Tuning a nanobody against a phage-related protein

The target is a phage-related protein from bacteria, or possibly a single domain of it. The site is largely helical, with a short strand and the N-terminal loop alongside. Every statement about binding below rests on calculation rather than experiment, and so does every structure.

The target sequence: MTDSKPVEFRGNSLDDLRAFPLSARREAGHQLDQVQSGQEPDDWKPMNTVGQGVKEIRIRDAAGAFRVIYVAKFADAVYVRHCFKKKTEKRPAKLIWTWLPSVTVTC

The starting nanobody: QVQLVESGGGLVQAEGSLRLSCLVSGDTFSDGALGWYRQAPGKQREFVARIDYYGGPEYADSVRGRFTISKDNSKKTLYLQMGSLQPEDTAVYYCRLNFFFFYWGQGTQVTVSS

Modelled complex:
């Protein structure tokens, strides 16, 4: 109970998360709350090519598919690195992953 | 910004009841998880009860069946109805909102005498 970690937002991730539609924001908050308590999200995927311990929360919403990229291996916080809406149900173009590793290095 | 203000604490005899209130300012009341925590002297702050993001109540085992959490969206107020109070329930009770960050109230003292 007292062991829940805070969330630390990197880059534009907080602003991007706040731009999600309300239902997706609420679901992201719910899933991050589970991660803050040391649990896994309900629907997630490892993102080891982006970095060790990096994971993707997968959110399906009436307004589309949303993603929250985070890492929780650190004792001090859950780090949210990137939040976005997928343009399709398919994987994003390689450009987004190239950008994400550059941002990750500064974290 | 978000502010949380607790009220309703006080001195009550064992087996008595109290209702705590937490008024949440700002527009975030409906967006996050709301809960109650307590801290007795010399102990760590502990979870009491919360309403999750979808309205489901959760309780610590030590209060299940005796305490009831609820909220009134129109008044932006979270409640804790505490029944069958015992001396070990004596603590400062804190309201918390989790909406990407933890927001805490200043607390309200509950003292249960035998």
């Amino acid at each position: 109970m007292t062991d829940s970690k805070p969330v630390e937002f990197r880059g534009n991730s907080l602003d991007d998360l706040r731009a999600f539609p309300l239902s997706a924001r609420r679901e992201a908050g719910h899933q991050l709350d589970q991660v803050q308590s040391g649990q896994e999200p309900d629907d997630w995927k490892p993102m080891n090519t982006v970095g060790q311990g990096v994971k993707e929360i997968r959110i399906r919403d009436a307004a589309g598919a949303f993603r929250v990229i985070y890492v929780a291996k650190f004792a001090d916080a859950v780090y949210v690195r990137h939040c976005f809406k997928k343009k399709t149900e398919k994987r994003p173009a390689k450009l987004i992953w190239t950008w994400l590793p550059s941002v990750t290095v500064t974290c | 910004q978000v502010q949380l203000v607790e009220s309703g604490g006080g001195l009550v005899q064992a087996e008595g009841s109290l209702r705590l209130s937490c008024l949440v300012s700002g527009d975030t009341f409906s967006d996050g998880a709301l809960g109650w925590y307590r801290q007795a002297p010399g102990k760590q702050r502990e979870f009491v009860a919360r309403i999750d993001y979808y309205g489901g109540p959760e309780y610590a085992d030590s209060v299940r069946g005796r305490f009831t959490i609820s909220k009134d969206n129109s008044k932006k107020t979270l409640y804790l109805q505490m029944g069958s109070l015992q001396p070990e329930d004596t603590a400062v009770y804190y309201c918390r909102l989790n909406f990407f960050f933890f927001y805490w109230g200043q607390g309200t003292q509950v003292t249960v005498s035998s």

Residues are numbered sequentially along each chain, not by an antibody scheme. At the start, the nanobody's CDR2 loop sets Y53 and Y54 against the helix around target H30, while its R50 forms a salt bridge with target D33. In CDR3, F100 and F101 meet the area around target F9, and binder F102 lies along the target's N-terminal loop. Each nanobody mutant is built from, and compared with, the best sequence so far, called the working design.

The first substitution, Y54R in CDR2, is predicted to strengthen binding greatly. The tyrosine rests against target R26 and H30 and hydrogen bonds to E27. Arginine instead forms salt bridges with target E27 and D42 and a hydrogen bond with H30, while binder D31 comes into contact with target R26. A long, positive side chain probably suits this acidic spot. The mutant becomes the working design.

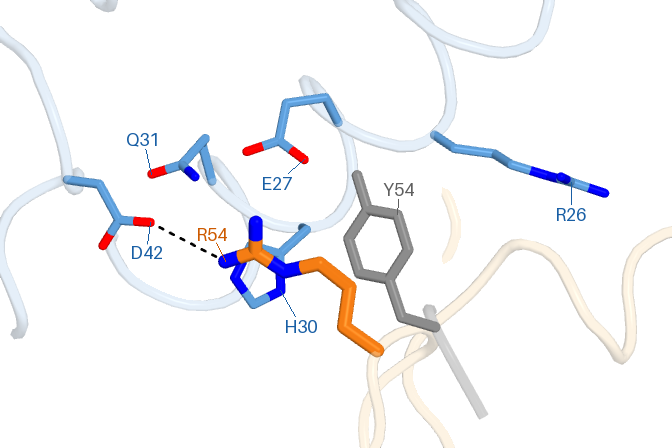
Y54R, with the old side chain in gray, the new one in orange, and target R26, E27, H30 and D42 in blue. Each close-up shows one of several predicted models, with close polar atoms joined by dashes; only those that persist from model to model count as bonds in the text.

With F99Q and F102L in CDR3, computed binding goes down sharply. Binder F99 lies against target R25, R26 and G29, where glutamine finds no lasting contact. Binder F102 spans target S4, K5, P6 and Q36, of which leucine keeps only P6. Both rings seem to supply useful surface, though their shares of the loss cannot be separated here.

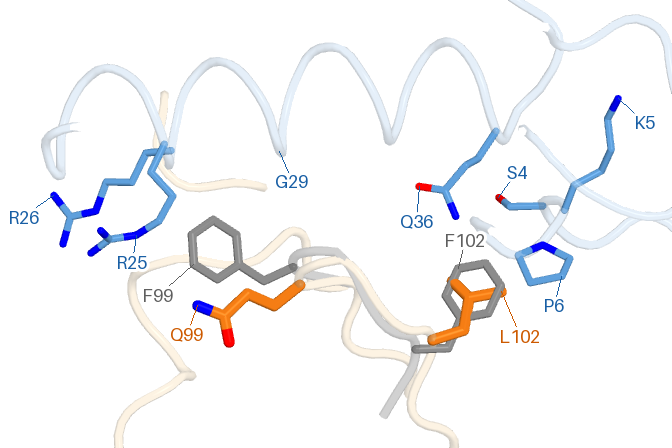
F99Q and F102L, with target S4, K5, P6, R25, R26 and G29.

A mutant combining A33H in CDR1 with D52T, Y53H and R54Q in CDR2 scores far below the working design. The original residues engage target R26, E27, H30, D33 and D42. The calculation cannot place the mutant reliably, so what the replacements do is unknown.

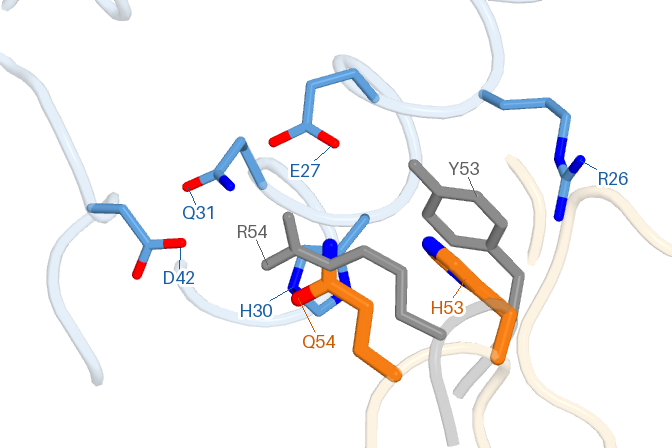
R54Q and Y53H, with target R26, E27, H30 and D42.

Pairing L34V in CDR1 with E58R in CDR2 makes the modelled interaction stronger, and both substitutions are kept. Neither position holds a stable contact with the target before or after, and binder D52 even loses its hydrogen bond to target H30. The contacts do not explain this gain.

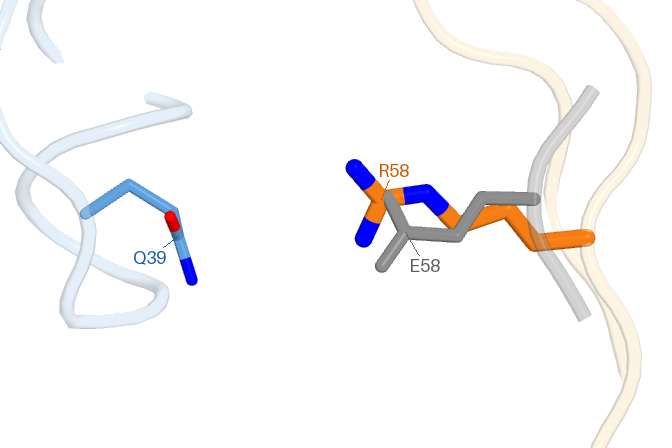
E58R, with target Q39.

The set of D31E, R54K, G56T and F101L, spread over all three CDRs, is disfavored by the calculation. Glutamate moves the salt bridge at position 31 from target R26 to R25. Lysine holds target E27 but loses D42, leucine holds target F9 but loses L14, and position 56 stays out of contact. These losses may outweigh the contacts gained by binder R96 and F100.

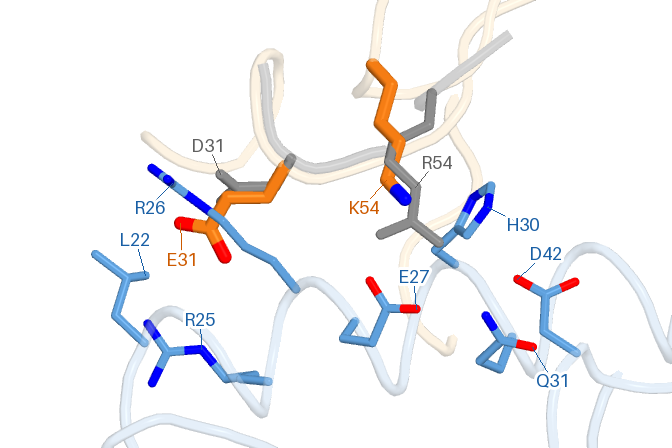
D31E and R54K, with target R25, R26, E27 and D42.

R54Y, a return to the starting residue, is predicted to weaken binding considerably. Tyrosine hydrogen bonds to target E27 and leans on H30, but the salt bridges with E27 and D42 are gone. A neutral hydrogen bond donor appears to be a poor stand-in for a charge here.

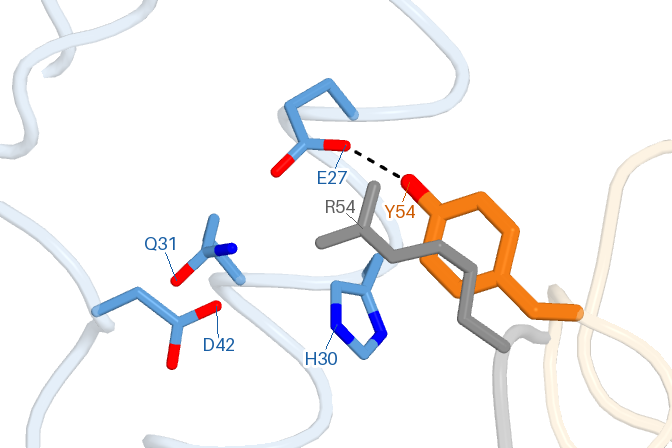
R54Y, with target E27, H30 and D42.

When D31Q is combined with R54S, the modelled interaction gets much weaker. Glutamine only grazes target R26, the aspartate's salt bridge partner, and serine has no persistent contact with the target. Binder Y53 picks up contacts around target G29 and D33, apparently too little to offset the lost charge pairing.

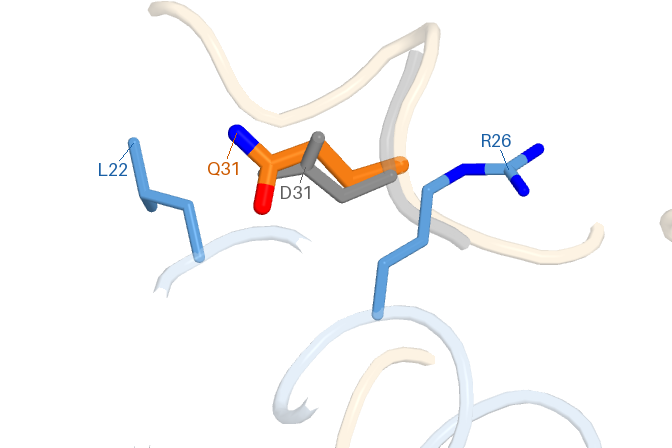
D31Q, with target L22 and R26.

R54Q alone scores below the working design. Glutamine is fairly long and polar, yet it merely brushes target H30 and cannot replace the salt bridges to E27 and D42. This again suggests that positive charge matters at position 54.

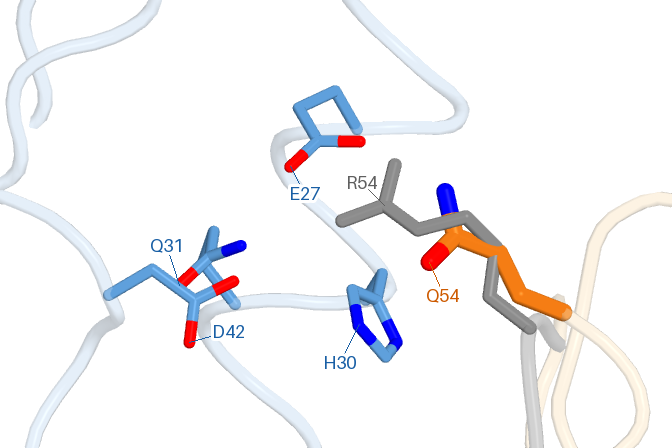
R54Q, with target E27, H30 and D42.

Computed binding drops steeply with F99L in CDR3. The phenylalanine covers target R25, R26 and G29, whereas leucine hardly reaches G29, and binder F100 also loses touch with target A28. Glycine leaves a helix surface open, and a broad ring can plausibly lie across it and the neighboring arginine stems in a way a smaller hydrophobic group cannot.

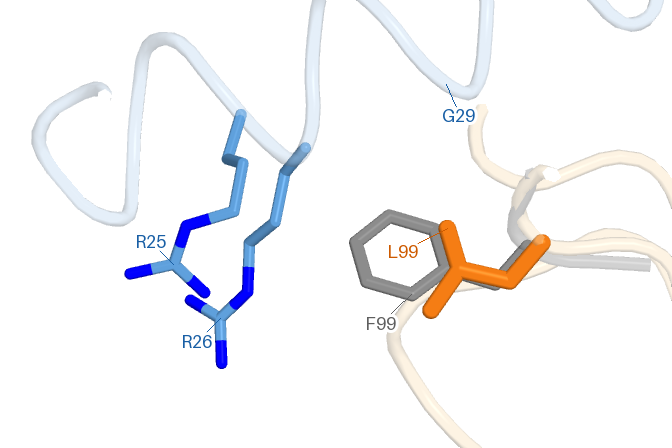
F99L, with target R25, R26 and G29.

F102Y, further along CDR3, leaves predicted binding about the same. Tyrosine preserves the ring's contacts with target S4, K5 and P6, and adds hydrogen bonds to Q36 and the backbone of S4 and K5. Those bonds may only repay the cost of taking polar groups out of water. The working design keeps F102.

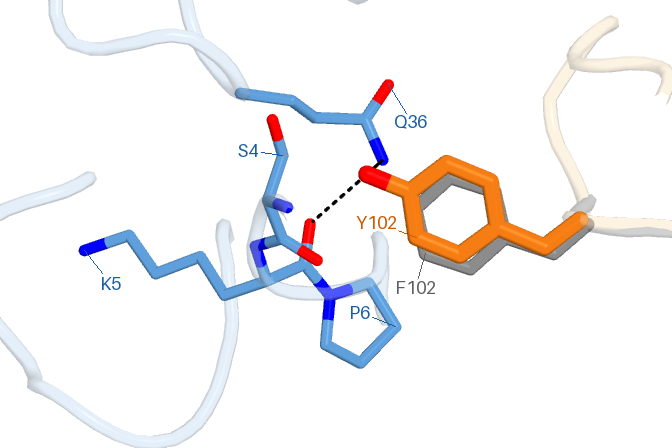
F102Y, with target S4, K5, P6 and Q36.

The next mutant carries A33R in CDR1 with F100Q, F101W and F102D in CDR3, and the calculation strongly disfavors it. In the working design, F100 nestles among target F9, L17, R25, A28, G29 and L32, with binder F101 beside it on target F9 and L14. A polar glutamine would likely suit that oily patch badly, but no dependable bound structure emerges to confirm a cause.

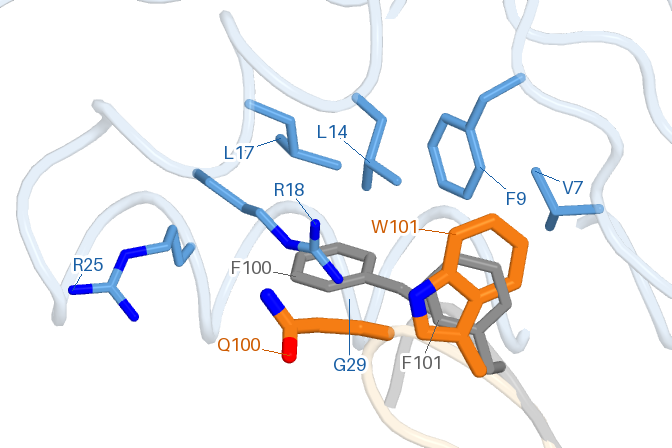
F100Q and F101W overlaid on the working design's pose, with target F9, L14, L17, R25 and G29.

Together, D52N in CDR2 and R96F, F99A and F101L in CDR3 send computed binding far down. Asparagine removes a negative charge near target D33, leucine still meets target F9 and L14, and position 96 gives up only a faint touch on target S4. Alanine, however, loses all of the helix contacts made by binder F99, and binder D31 shifts from target R26 to R25. Given the F99L result, the missing ring at position 99 is a likely contributor.

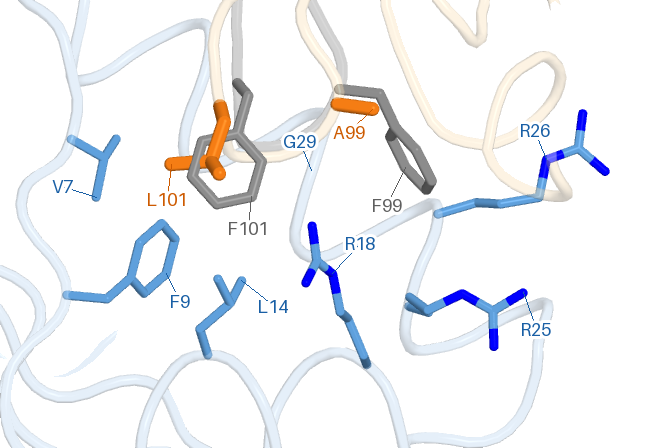
F99A and F101L, with target F9, L14, R25, R26 and G29.

D31E with R54Y is predicted to weaken binding substantially. Glutamate leaves target R26 for L22 and R25, while tyrosine trades the salt bridges with target E27 and D42 for a hydrogen bond to E27 and contact with R26 and H30. Since R54Y is costly by itself, this pair says little about the glutamate.

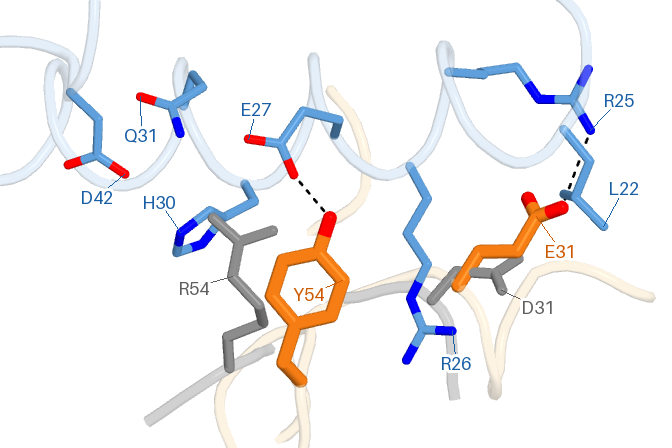
D31E and R54Y, with target L22, R25, R26, E27, H30 and D42.

On its own, D31E in CDR1 scores far below the working design. Aspartate pairs with target R26, and glutamate keeps that salt bridge, adds another to target R25 and touches L22. The contacts look richer and do not account for the drop. Perhaps the longer, more flexible side chain costs more to hold in place.

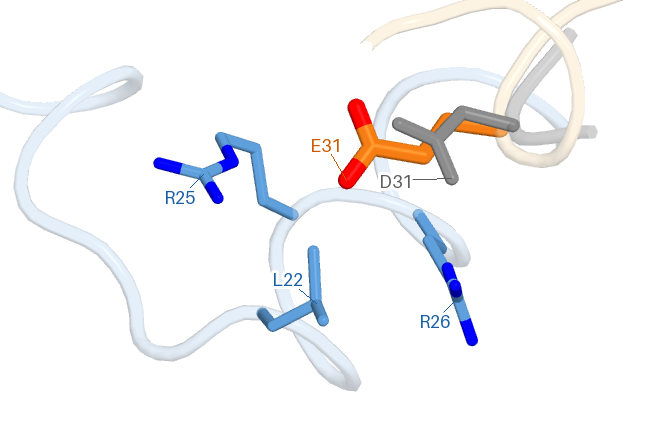
D31E, with target L22, R25 and R26.

With T28L in CDR1 and Y53R, R54K and G56T in CDR2, computed binding goes up. Positions 28 and 56 have no lasting target contact in either form. Arginine at 53 gives up the tyrosine's contacts with target R26 and H30 and sits near the like charge of R26. Lysine at 54 keeps the salt bridge with target E27 and lies against H30, but loses D42. Nothing here clearly explains the gain, and no single substitution can claim it. All four enter the working design.

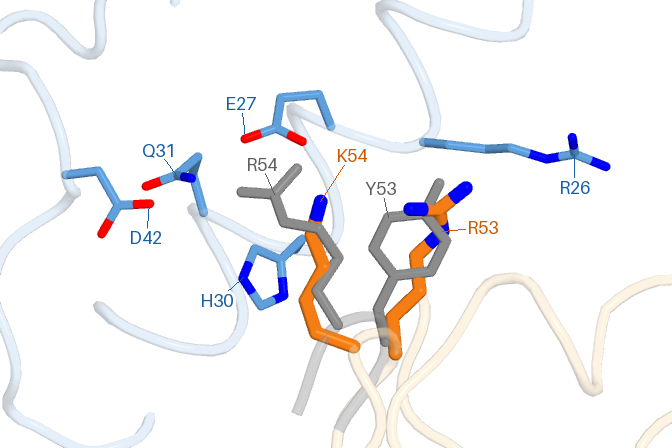
Y53R and R54K, with target R26, E27, H30 and D42.

Reversing a charge in CDR1 with D31R makes the modelled interaction weaker. Arginine touches target L22 and R26, but replaces the salt bridge with a positive charge close to R25 and R26. Repulsion is a reasonable explanation, even though binder R53 gains a salt bridge with target E27.

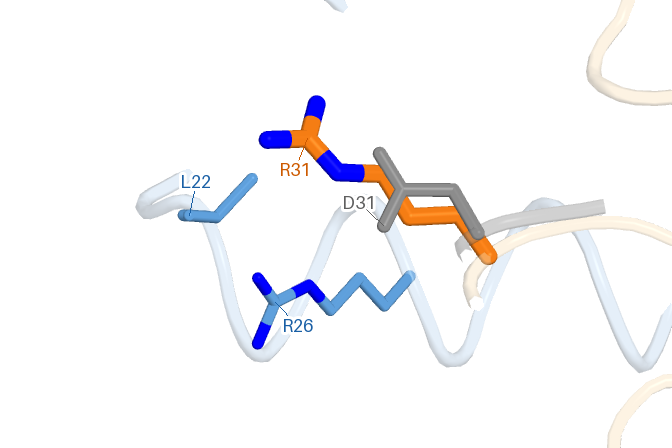
D31R, with target L22 and R26.

R53Y in CDR2, joined by F100G, F101L and F102L in CDR3, is heavily disfavored by the calculation. Tyrosine engages target R26, E27 and H30, but glycine leaves the patch around target F9 and L17 nearly untouched. Leucine at 101 retains only target L14, and leucine at 102 lets go of the target's N-terminal loop. The nanobody shifts on the target, which suggests that the CDR3 rings together anchor it.

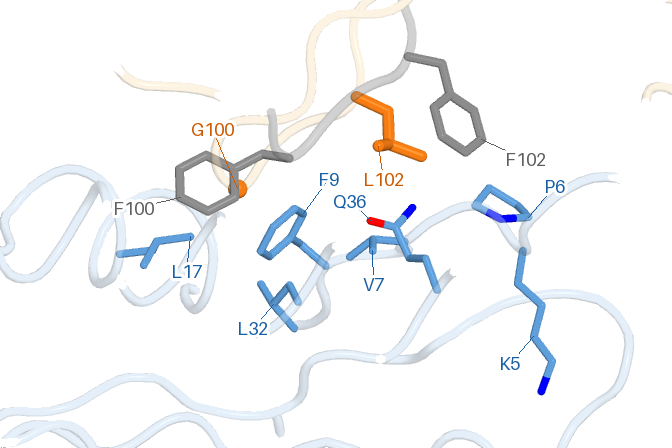
F100G and F102L, with target K5, P6, F9, L17, L32 and Q36.

The best design overall therefore carries T28L, L34V, Y53R, Y54K, G56T and E58R. It scores far above the starting nanobody, and its interface is predicted with confidence.

The final sequence: QVQLVESGGGLVQAEGSLRLSCLVSGDLFSDGAVGWYRQAPGKQREFVARIDRKGTPRYADSVRGRFTISKDNSKKTLYLQMGSLQPEDTAVYYCRLNFFFFYWGQGTQVTVSS

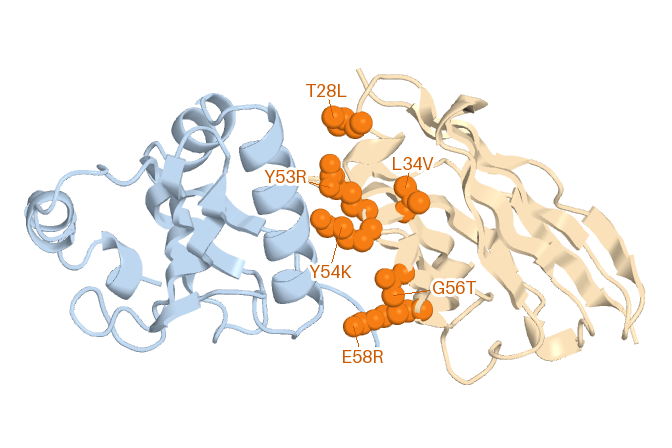
The final complex, with the target in pale blue, the binder in pale orange, and side chains that differ from the start as orange spheres.

Against this target, the predictions favor an aromatic CDR3. Binder F99 covers the helix at target R25, R26 and G29, and even leucine is a poor replacement. Binder F100 and F101 occupy the hydrophobic patch around target F9, L14, L17 and L32, though both were changed only in combinations. Position 102 lies along target S4, K5 and P6, where phenylalanine and tyrosine do about equally well.

Around those rings, the predictions favor well-placed charges. Position 31 prefers aspartate opposite target R26, and position 54 prefers a positive side chain opposite target E27. Arginine has the direct evidence at 54, while lysine appears in both a favored and a disfavored combination. The final model also pairs binder R50 with target D33, binder R96 with target D3, and binder N98 with target D33 and Q36, though none of these was tested alone.

The changes to avoid, by these calculations, are shrinking the CDR3 rings or swapping them for small polar groups, neutralizing position 54, and lengthening or reversing the charged side chain at position 31. An extra hydrogen bond or salt bridge in a model is not enough reason to expect stronger binding.